Edits to a nanobody modelled against a bacterial HPr domain-containing protein

A helical leucine stands out at the chosen site on this bacterial HPr domain-containing protein, with a methionine and a threonine nearby and a strand alongside. All complexes described here are computed, and effects on binding are inferred from those models rather than measured.

Target sequence: MNKINIKFNDVTDVSKFVHILSKYDADFNLYCGSYCVDAKSLLGIMTMDLRNSMWMTGNCEPNEASQIIRELGDVVAA

Starting nanobody sequence: DVQLVESGGGLVQAGGSLRVSCAASGRTQGIESFGWFRQAPGKEREFVAAILVDDDDTYYADSVKGRFTISRDSAKNTVYLQMNSLKPEDTAVYYCAADVAVERSDSRRTRIEVYWGQGTQVTVSS

Structure prediction before any mutation:
């Protein structure tokens, strides 16, 4: 999948994000500056500064990626 | 597998202190971080604190910073949360969590999985 910009406002956004991604078998990585965490790890995400820009990558097919983007909703940034 | 067991919860008066513990067992070599979350009645589980195994850095939610201290004993695979200056709004079930590096057999990729304890009740009375 192409790079997806992610923005969390609080821990609630992170929790929803992880729950959505956990429904898919694909592997996802969340990047923040020099850090990269498994996007399916709630604890790992919470060690990051959520005010910074983040983006996600994954190994899913384009059609599945489009569905994921719709499900993520407001967490997906411009 | 990694198993996490919390202990030390209980009833304490406001302004008091309490220490909760979390013992990790099983395949603990894969643990990369520990954390505490809490869930008060009717509220969502929230991040409280994290400690990274490789450098012992700690992180805290704003609501507990300066009052709570996360620490660990690497020899015993045990993590602690020292809670000082407790308030009634700290009343919650406290959960231990761990980020565990797991290699998937079918892909040879390492994935980070979160393991949880059963939780321990902390009740702060005024």
């Amino acid at each position: 999948m192409n790079k997806i910009n992610i923005k969390f406002n609080d821990v609630t956004d992170v929790s929803k994000f992880v729950h959505i991604l956990s429904k898919y078998d694909a592997d996802f990585n969340l990047y923040c500056g020099s850090y990269c965490v498994d996007a399916k790890s709630l604890l790992g995400i919470m060690t990051m500064d959520l005010r910074n820009s983040m983006w996600m990558t994954g190994n899913c097919e384009p059609n599945e990626a489009s569905q994921i983007i719709r499900e993520l909703g407001d967490v997906v940034a411009a | 597998d990694v198993q996490l067991v919390e202990s030390g919860g209980g009833l304490v008066q406001a302004g008091g202190s309490l220490r909760v513990s979390c013992a990790a067992s099983g395949r603990t070599q894969g643990i990369e971080s520990f954390g505490w979350f809490r869930q008060a009645p009717g509220k969502e589980r929230e991040f409280v604190a994290a400690i990274l195994v490789d450098d012992d850095d700690t992180y805290y939610a704003d609501s507990v910073k300066g009052r709570f201290t996360i620490s660990r004993d690497s020899a015993k695979n045990t993590v602690y949360l020292q809670m000082n200056s407790l308030k009634p709004e700290d009343t919650a079930v406290y959960y231990c969590a761990a980020d565990v590096a797991v290699e998937r057999s079918d892909s040879r990729r390492t994935r980070i999985e979160v393991y949880w304890g059963q939780g321990t009740q902390v009740t702060v009375s005024s």

Numbering is sequential along each chain, not by an antibody scheme. The leucine is target Leu43, initially covered by binder Phe37, Asp99 and Val114. Edits always refer to the binder, and each mutant is made from and compared with the reference, the best design so far.

The first mutant carries p.Asp99Gln and p.Arg109Asp in CDR3. Asp99 rests on target Leu43 and hydrogen-bonds to Ser41 and the Gly44 backbone, while Arg109 forms a salt bridge with target Asp27. Under these edits, the interface is predicted to weaken. No reliable pose emerges; charge reversal beside Asp27 or a longer residue at 99 could be responsible.

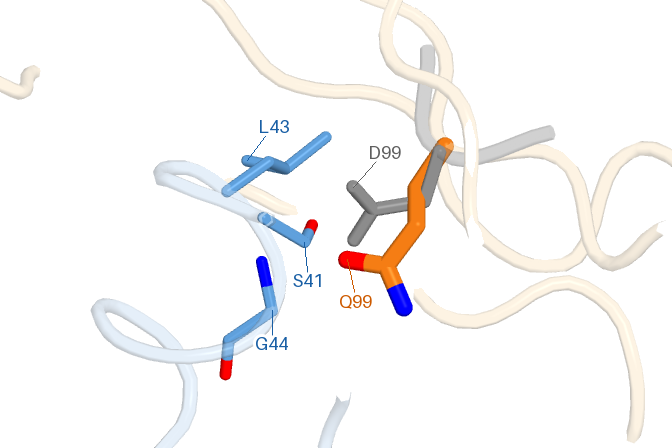
The p.Asp99Gln edit overlaid on the earlier pose near target Ser41, Leu43 and Gly44, with the old side chain gray, the new one orange and target residues blue. These views use one predicted model apiece and draw its polar contacts as dashes; the text counts only contacts that most of the models share.

The next mutant pairs p.Gly35Met in CDR1 with p.Arg111His in CDR3. Gly35 grazes target Leu43, and Arg111 lies near the similarly charged target Lys40. The expected effect is to reduce binding. Placement is uncertain, and methionine may crowd Leu43 enough to outweigh any relief of repulsion.

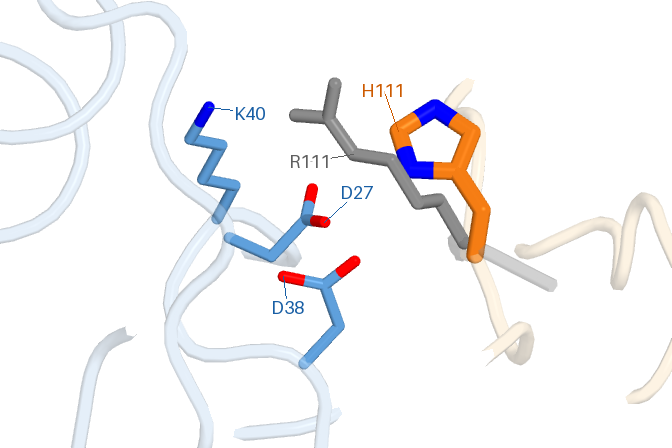
The p.Arg111His edit overlaid on the earlier pose near target Asp27, Asp38 and Lys40.

In CDR2, p.Ala50Gly and p.Leu52Arg replace residues lying against target Thr47. The nanobody is predicted to bind about as well as the reference, which is retained. Neither new residue keeps a steady contact, and both the Arg109 salt bridge and the Arg111 repulsion disappear, so losses and relief may cancel.

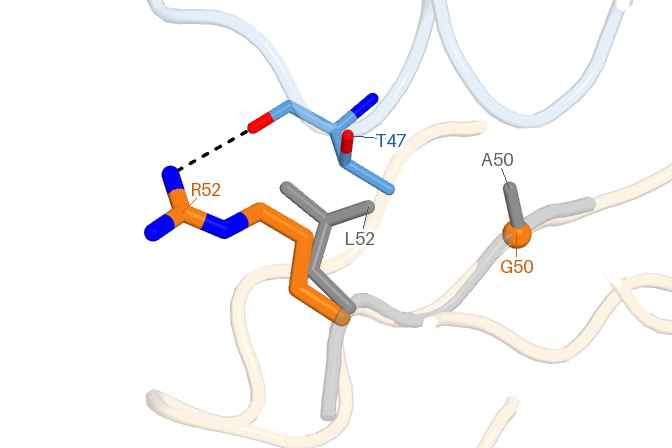
The p.Ala50Gly and p.Leu52Arg edits near target Thr47, with the old binder overlaid on the new pose.

The edits p.Ala97Ile and p.Asp99Glu alter a CDR3 alanine that brushes target Leu43 and the aspartate bonded to target Ser41 and Gly44. The modelled interface becomes weaker, with no dependable pose. Both side chains grow, possibly leaving Leu43 too little room.

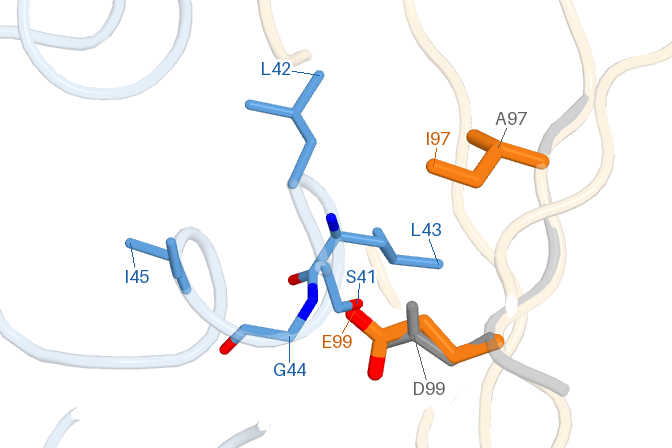
The p.Ala97Ile and p.Asp99Glu edits overlaid on the earlier pose near target Ser41 to Ile45.

With p.Gly35Arg and p.Val114Pro, the residues replaced are the glycine skimming target Leu43 and a CDR3 valine packed against it. Their predicted effect is to lower binding. The complex is poorly defined; arginine may bury a charge beside the leucine, or proline may distort the loop.

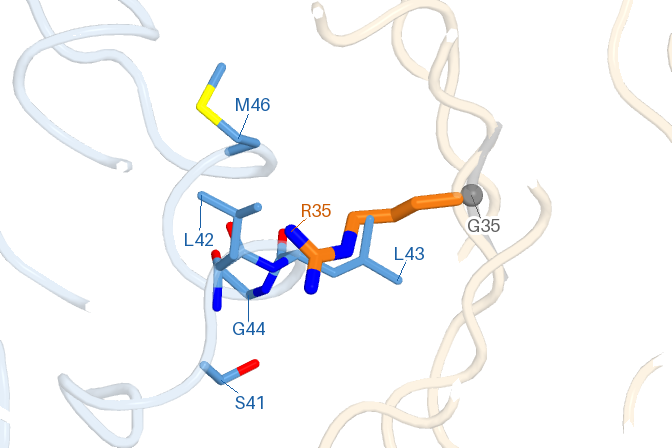
The p.Gly35Arg edit overlaid on the earlier pose near target Ser41, Leu42, Leu43, Gly44 and Met46.

The pair p.Ser33Val, in CDR1, and p.Ala97Phe changes residues that only just reach target Leu43. It is predicted to leave a poorer binder, without a settled pose. A light contact evidently need not mean there is space to fill.

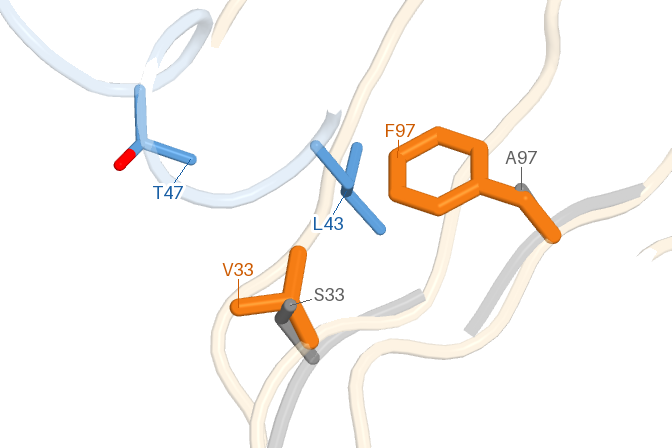
The p.Ser33Val and p.Ala97Phe edits overlaid on the earlier pose near target Leu43 and Thr47.

Next, p.Ser33Ala and p.Asp99Ser replace the serine at the edge of target Leu43 and the aspartate bonded to target Ser41 and Gly44. The computed interface becomes much stronger, and this mutant is the new reference. The pose shifts: Ser99 packs against target Leu43 and Thr47 and hydrogen-bonds to Thr47, while Ala33 lightly touches both. Binder Glu32, Phe47 and Tyr59 gain contacts with target Thr47, Leu42 and Val11, respectively. The Arg109 salt bridge, the Arg111 repulsion and binder Ile112's packing on target Asp38 are lost. A small, neutral residue at 99 plausibly lets the helix settle closer, although neither edit is tested alone.

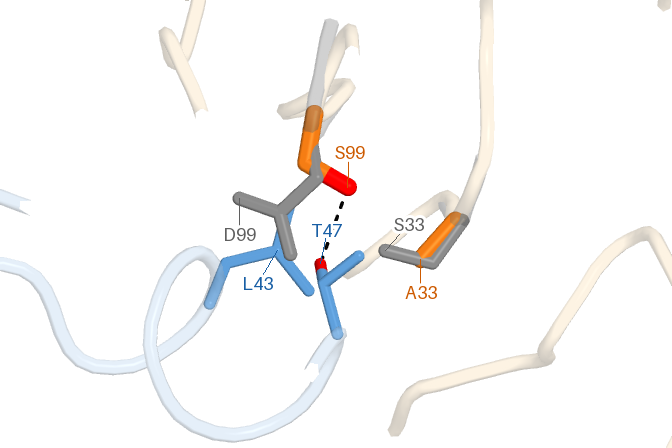
The p.Ser33Ala and p.Asp99Ser edits near target Leu43 and Thr47, with the old binder overlaid on the new pose.

The following mutant carries p.Ser99Tyr and p.Ile112Leu. Ser99 bonds to target Thr47; Ile112 now nestles among target Tyr35, Val37, Gly44 and Thr47 and pairs its backbone with Cys36. The expected effect is a sharp reduction in binding. No trustworthy pose is found, and tyrosine's bulk seems a likelier cause than the conservative leucine.

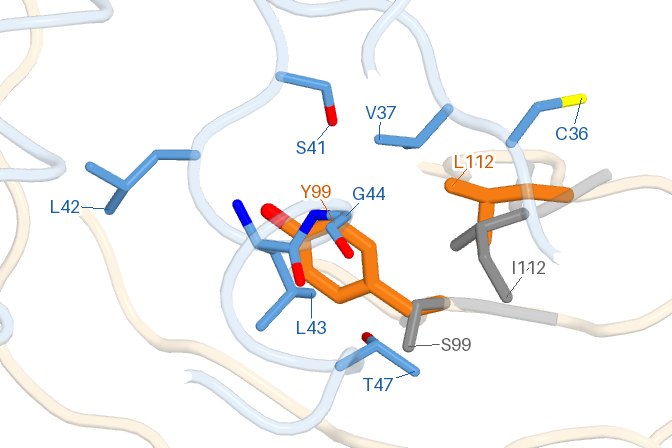
The p.Ser99Tyr and p.Ile112Leu edits overlaid on the earlier pose near target Cys36, Val37, Leu43 and Thr47.

The edits p.Glu32Lys and p.Glu103Arg reverse the charges of a CDR1 residue resting on target Thr47 and a CDR3 residue without steady contact. They are predicted to give a better binder, which becomes the reference. Lys32 still meets Thr47, Arg103 stays free, and binder Val114 loosens from target Leu43. The contacts do not explain the gain, though positive charge may suit this mildly acidic target.

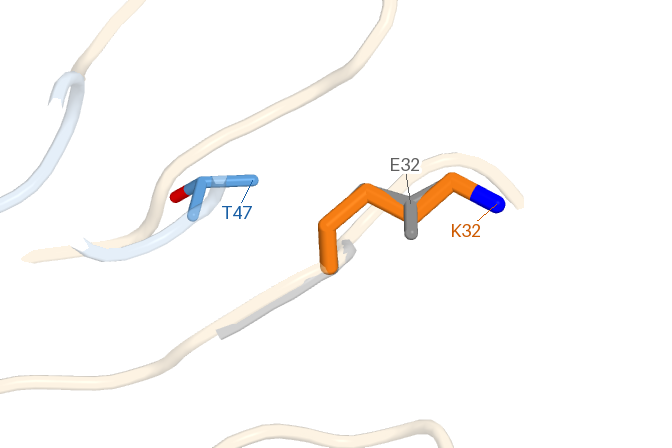
The p.Glu32Lys edit beside target Thr47.

In the mutant with p.Ser99Asp and p.Arg111Tyr, the serine against target Leu43 and Thr47 is replaced, as is an arginine now bonded to target Asn29 and packed on Cys36. The predicted interface becomes far weaker, and its geometry is unresolved. Restoring a carboxylate beside the leucine and losing the Asn29 bond may both contribute.

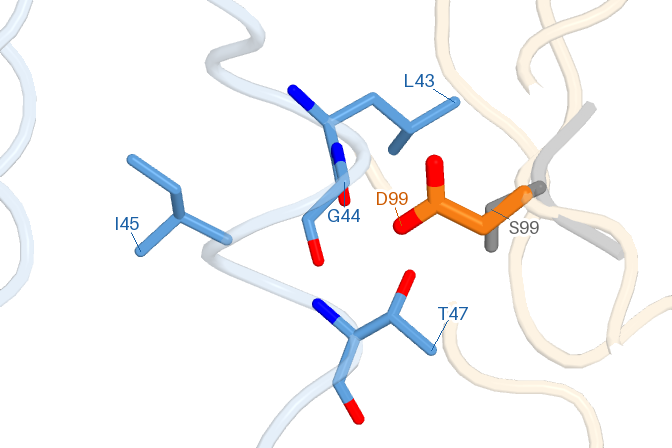
The p.Ser99Asp edit overlaid on the earlier pose near target Leu43, Gly44, Ile45 and Thr47.

Together, p.Arg111Phe and p.Ile112Ser change the partner of target Asn29 and the isoleucine between the target's strand and helix. Their modelled effect is to cut binding greatly. Phe111 keeps target Cys36 but not Asn29. Ser112 retains its backbone bond but packs only on target Val37, and Ser99 loses its bond to Thr47. Backbone pairing alone appears insufficient.

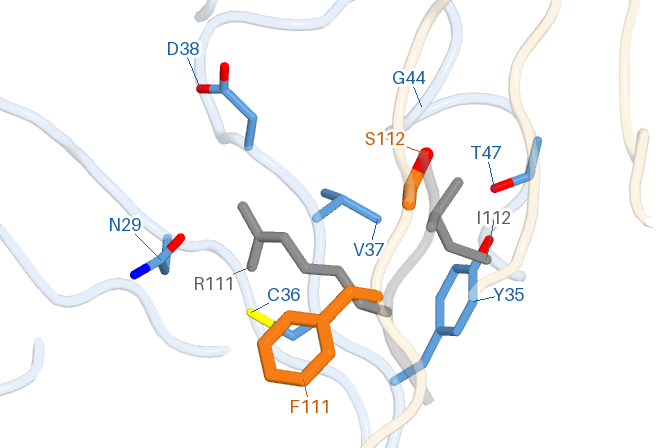
The p.Arg111Phe and p.Ile112Ser edits near target Asn29, Tyr35, Cys36, Val37 and Thr47.

The edits p.Lys32Gln and p.Arg108Asn affect the lysine on target Thr47 and a CDR3 arginine grazing target Ser34. They are predicted to leave a poorer binder. Both contacts persist, so the loss of positive charge is a possible explanation.

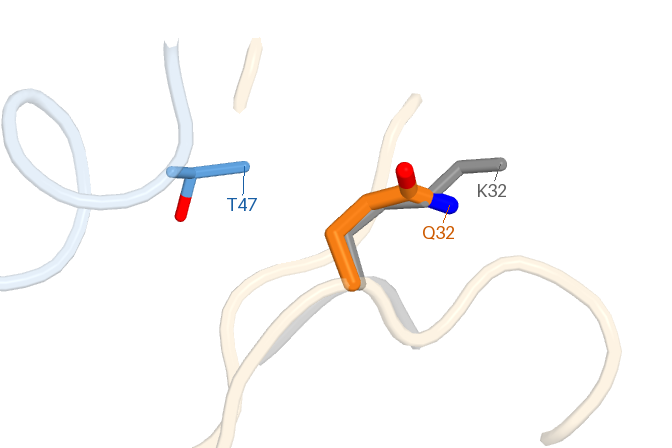
The p.Lys32Gln edit beside target Thr47.

Another mutant combines p.Leu52Met, at a residue now brushing target Met46, with p.Ile112Phe, at the isoleucine spanning strand and helix. The computed interface is neither stronger nor weaker, and the reference stands. Met52 packs against Met46. Phe112 keeps the backbone bond and target Tyr35 and Thr47, trading Val37 and Gly44 for Met48. Binder Arg109, Arg111 and Val114 also gain packing, apparently without net benefit.

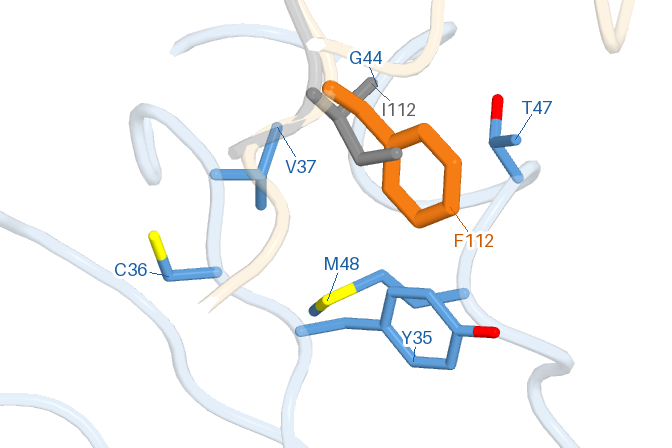
The p.Ile112Phe edit among target Tyr35, Val37, Gly44, Thr47 and Met48.

With p.Ser99Lys and p.Thr110Asp, the edits fall on the partner of target Thr47 and a CDR3 threonine that lies on target Tyr35 and pairs its backbone with Ser34 and Cys36. The expected effect is a steep fall in binding. Docking is uncertain; lysine is probably too long for position 99, and aspartate may disfavor the strand pairing.

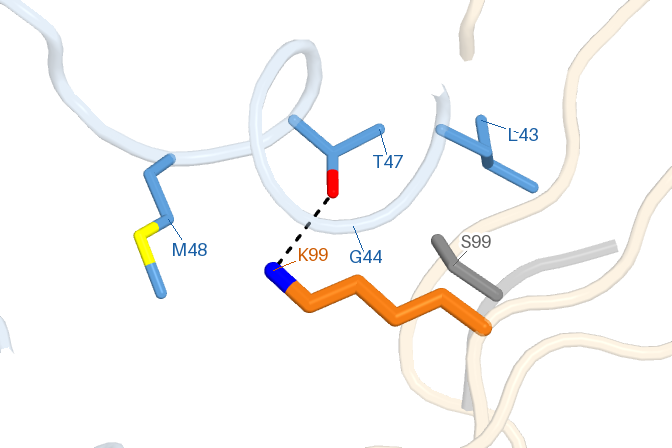
The p.Ser99Lys edit near target Leu43, Gly44, Thr47 and Met48.

The pair p.Ala97Phe and p.Ser99Met replaces small residues facing target Leu43, the serine also bonding to Thr47. It is predicted to yield a much poorer binder, with no convincing pose. Hydrophobic character seemingly cannot make up for excess volume here.

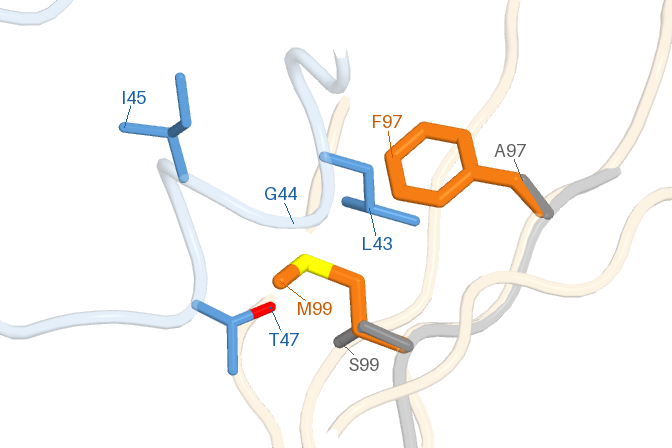
The p.Ala97Phe and p.Ser99Met edits overlaid on the earlier pose near target Leu43, Gly44, Ile45 and Thr47.

The edits p.Gly35Tyr and p.Val114Thr change the glycine bordering target Leu43 and a valine now skimming target Ser41, Leu43 and Gly44. The modelled interface becomes far weaker and cannot be placed reliably. Threonine is close to valine in size, so crowding by tyrosine is the more plausible cause.

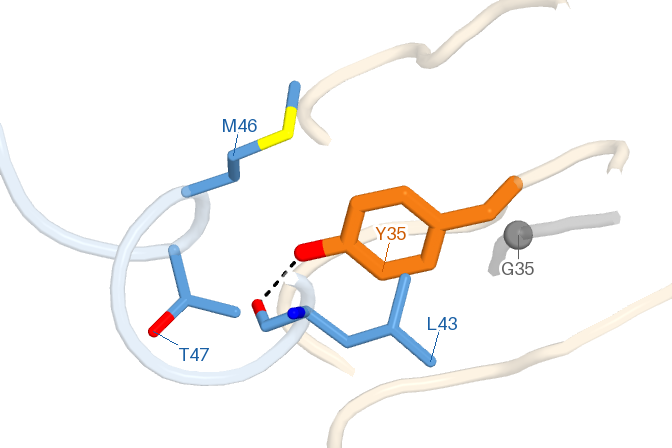
The p.Gly35Tyr edit near target Leu43, Met46 and Thr47.

In the mutant carrying p.Arg111Tyr and p.Ile112Thr, the arginine bonded to target Asn29 and the isoleucine reaching from target Tyr35 to Thr47 are exchanged. The predicted effect is a large drop in binding. Tyr111 packs on target Cys36 without bonding to Asn29. Thr112 keeps only the backbone bond and target Val37, and Ser99 again loses its hydrogen bond. A short, polar residue at 112 probably leaves the helix unsupported.

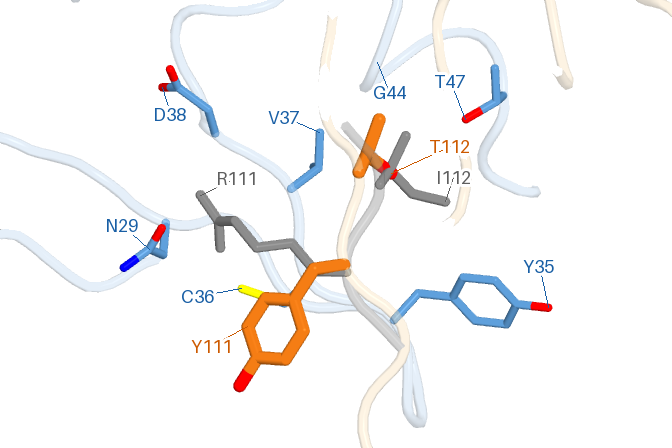
The p.Arg111Tyr and p.Ile112Thr edits near target Asn29, Tyr35, Cys36, Val37 and Thr47.

The edits p.Thr110Glu and p.Arg111Lys alter the threonine paired with the target strand and the arginine contacting target Asn29 and Cys36. They are predicted to leave a poorer binder. Glu110 preserves the threonine's contacts, whereas Lys111 loses Asn29 and scarcely reaches Cys36. The missing guanidinium group, the added negative charge or both may be responsible.

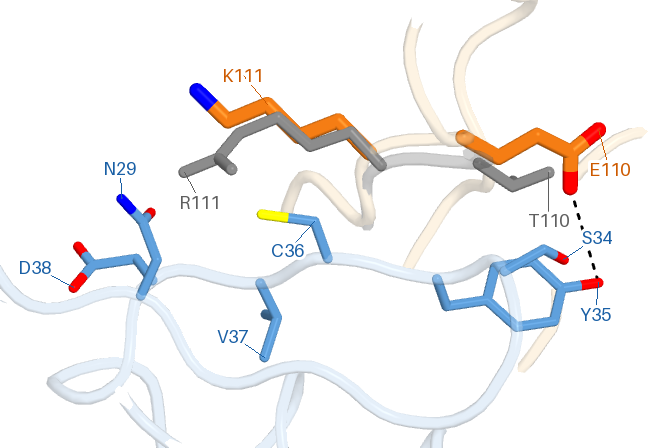
The p.Thr110Glu and p.Arg111Lys edits near target Asn29 and the stretch from Ser34 to Asp38.

The best design overall carries p.Glu32Lys, p.Ser33Ala, p.Asp99Ser and p.Glu103Arg. Its interface is modelled with confidence, and it is predicted to bind far better than the starting nanobody.

Final sequence: DVQLVESGGGLVQAGGSLRVSCAASGRTQGIKAFGWFRQAPGKEREFVAAILVDDDDTYYADSVKGRFTISRDSAKNTVYLQMNSLKPEDTAVYYCAASVAVRRSDSRRTRIEVYWGQGTQVTVSS

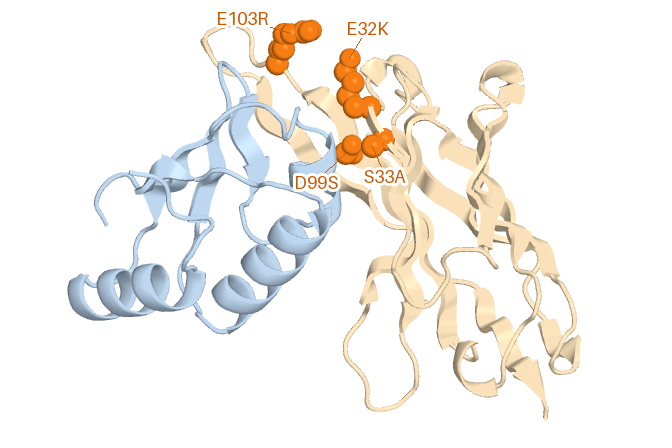
The final complex, with the target pale blue, the binder pale orange and side chains differing from the start shown as orange spheres.

For this target, the predictions favor a roomy seat for Leu43, with binder Phe37 against it, small residues at 33, 35 and 97, and a small, neutral serine at 99 that bonds to target Thr47. Binder Phe47, Ala50 and Tyr59 cover the hydrophobic patch of target Val11, Leu42 and Met46. Along the target strand, the models favor backbone pairing through binder positions 110 and 112, arginine at 111 for target Asn29, and a sizeable hydrophobe at 112, either isoleucine or phenylalanine. Positive charge at the margins may also help. Since all edits come in pairs, individual roles remain inferences, but the predictions argue against bulk or charge facing Leu43, replacement of Arg111, and short polar residues at 112.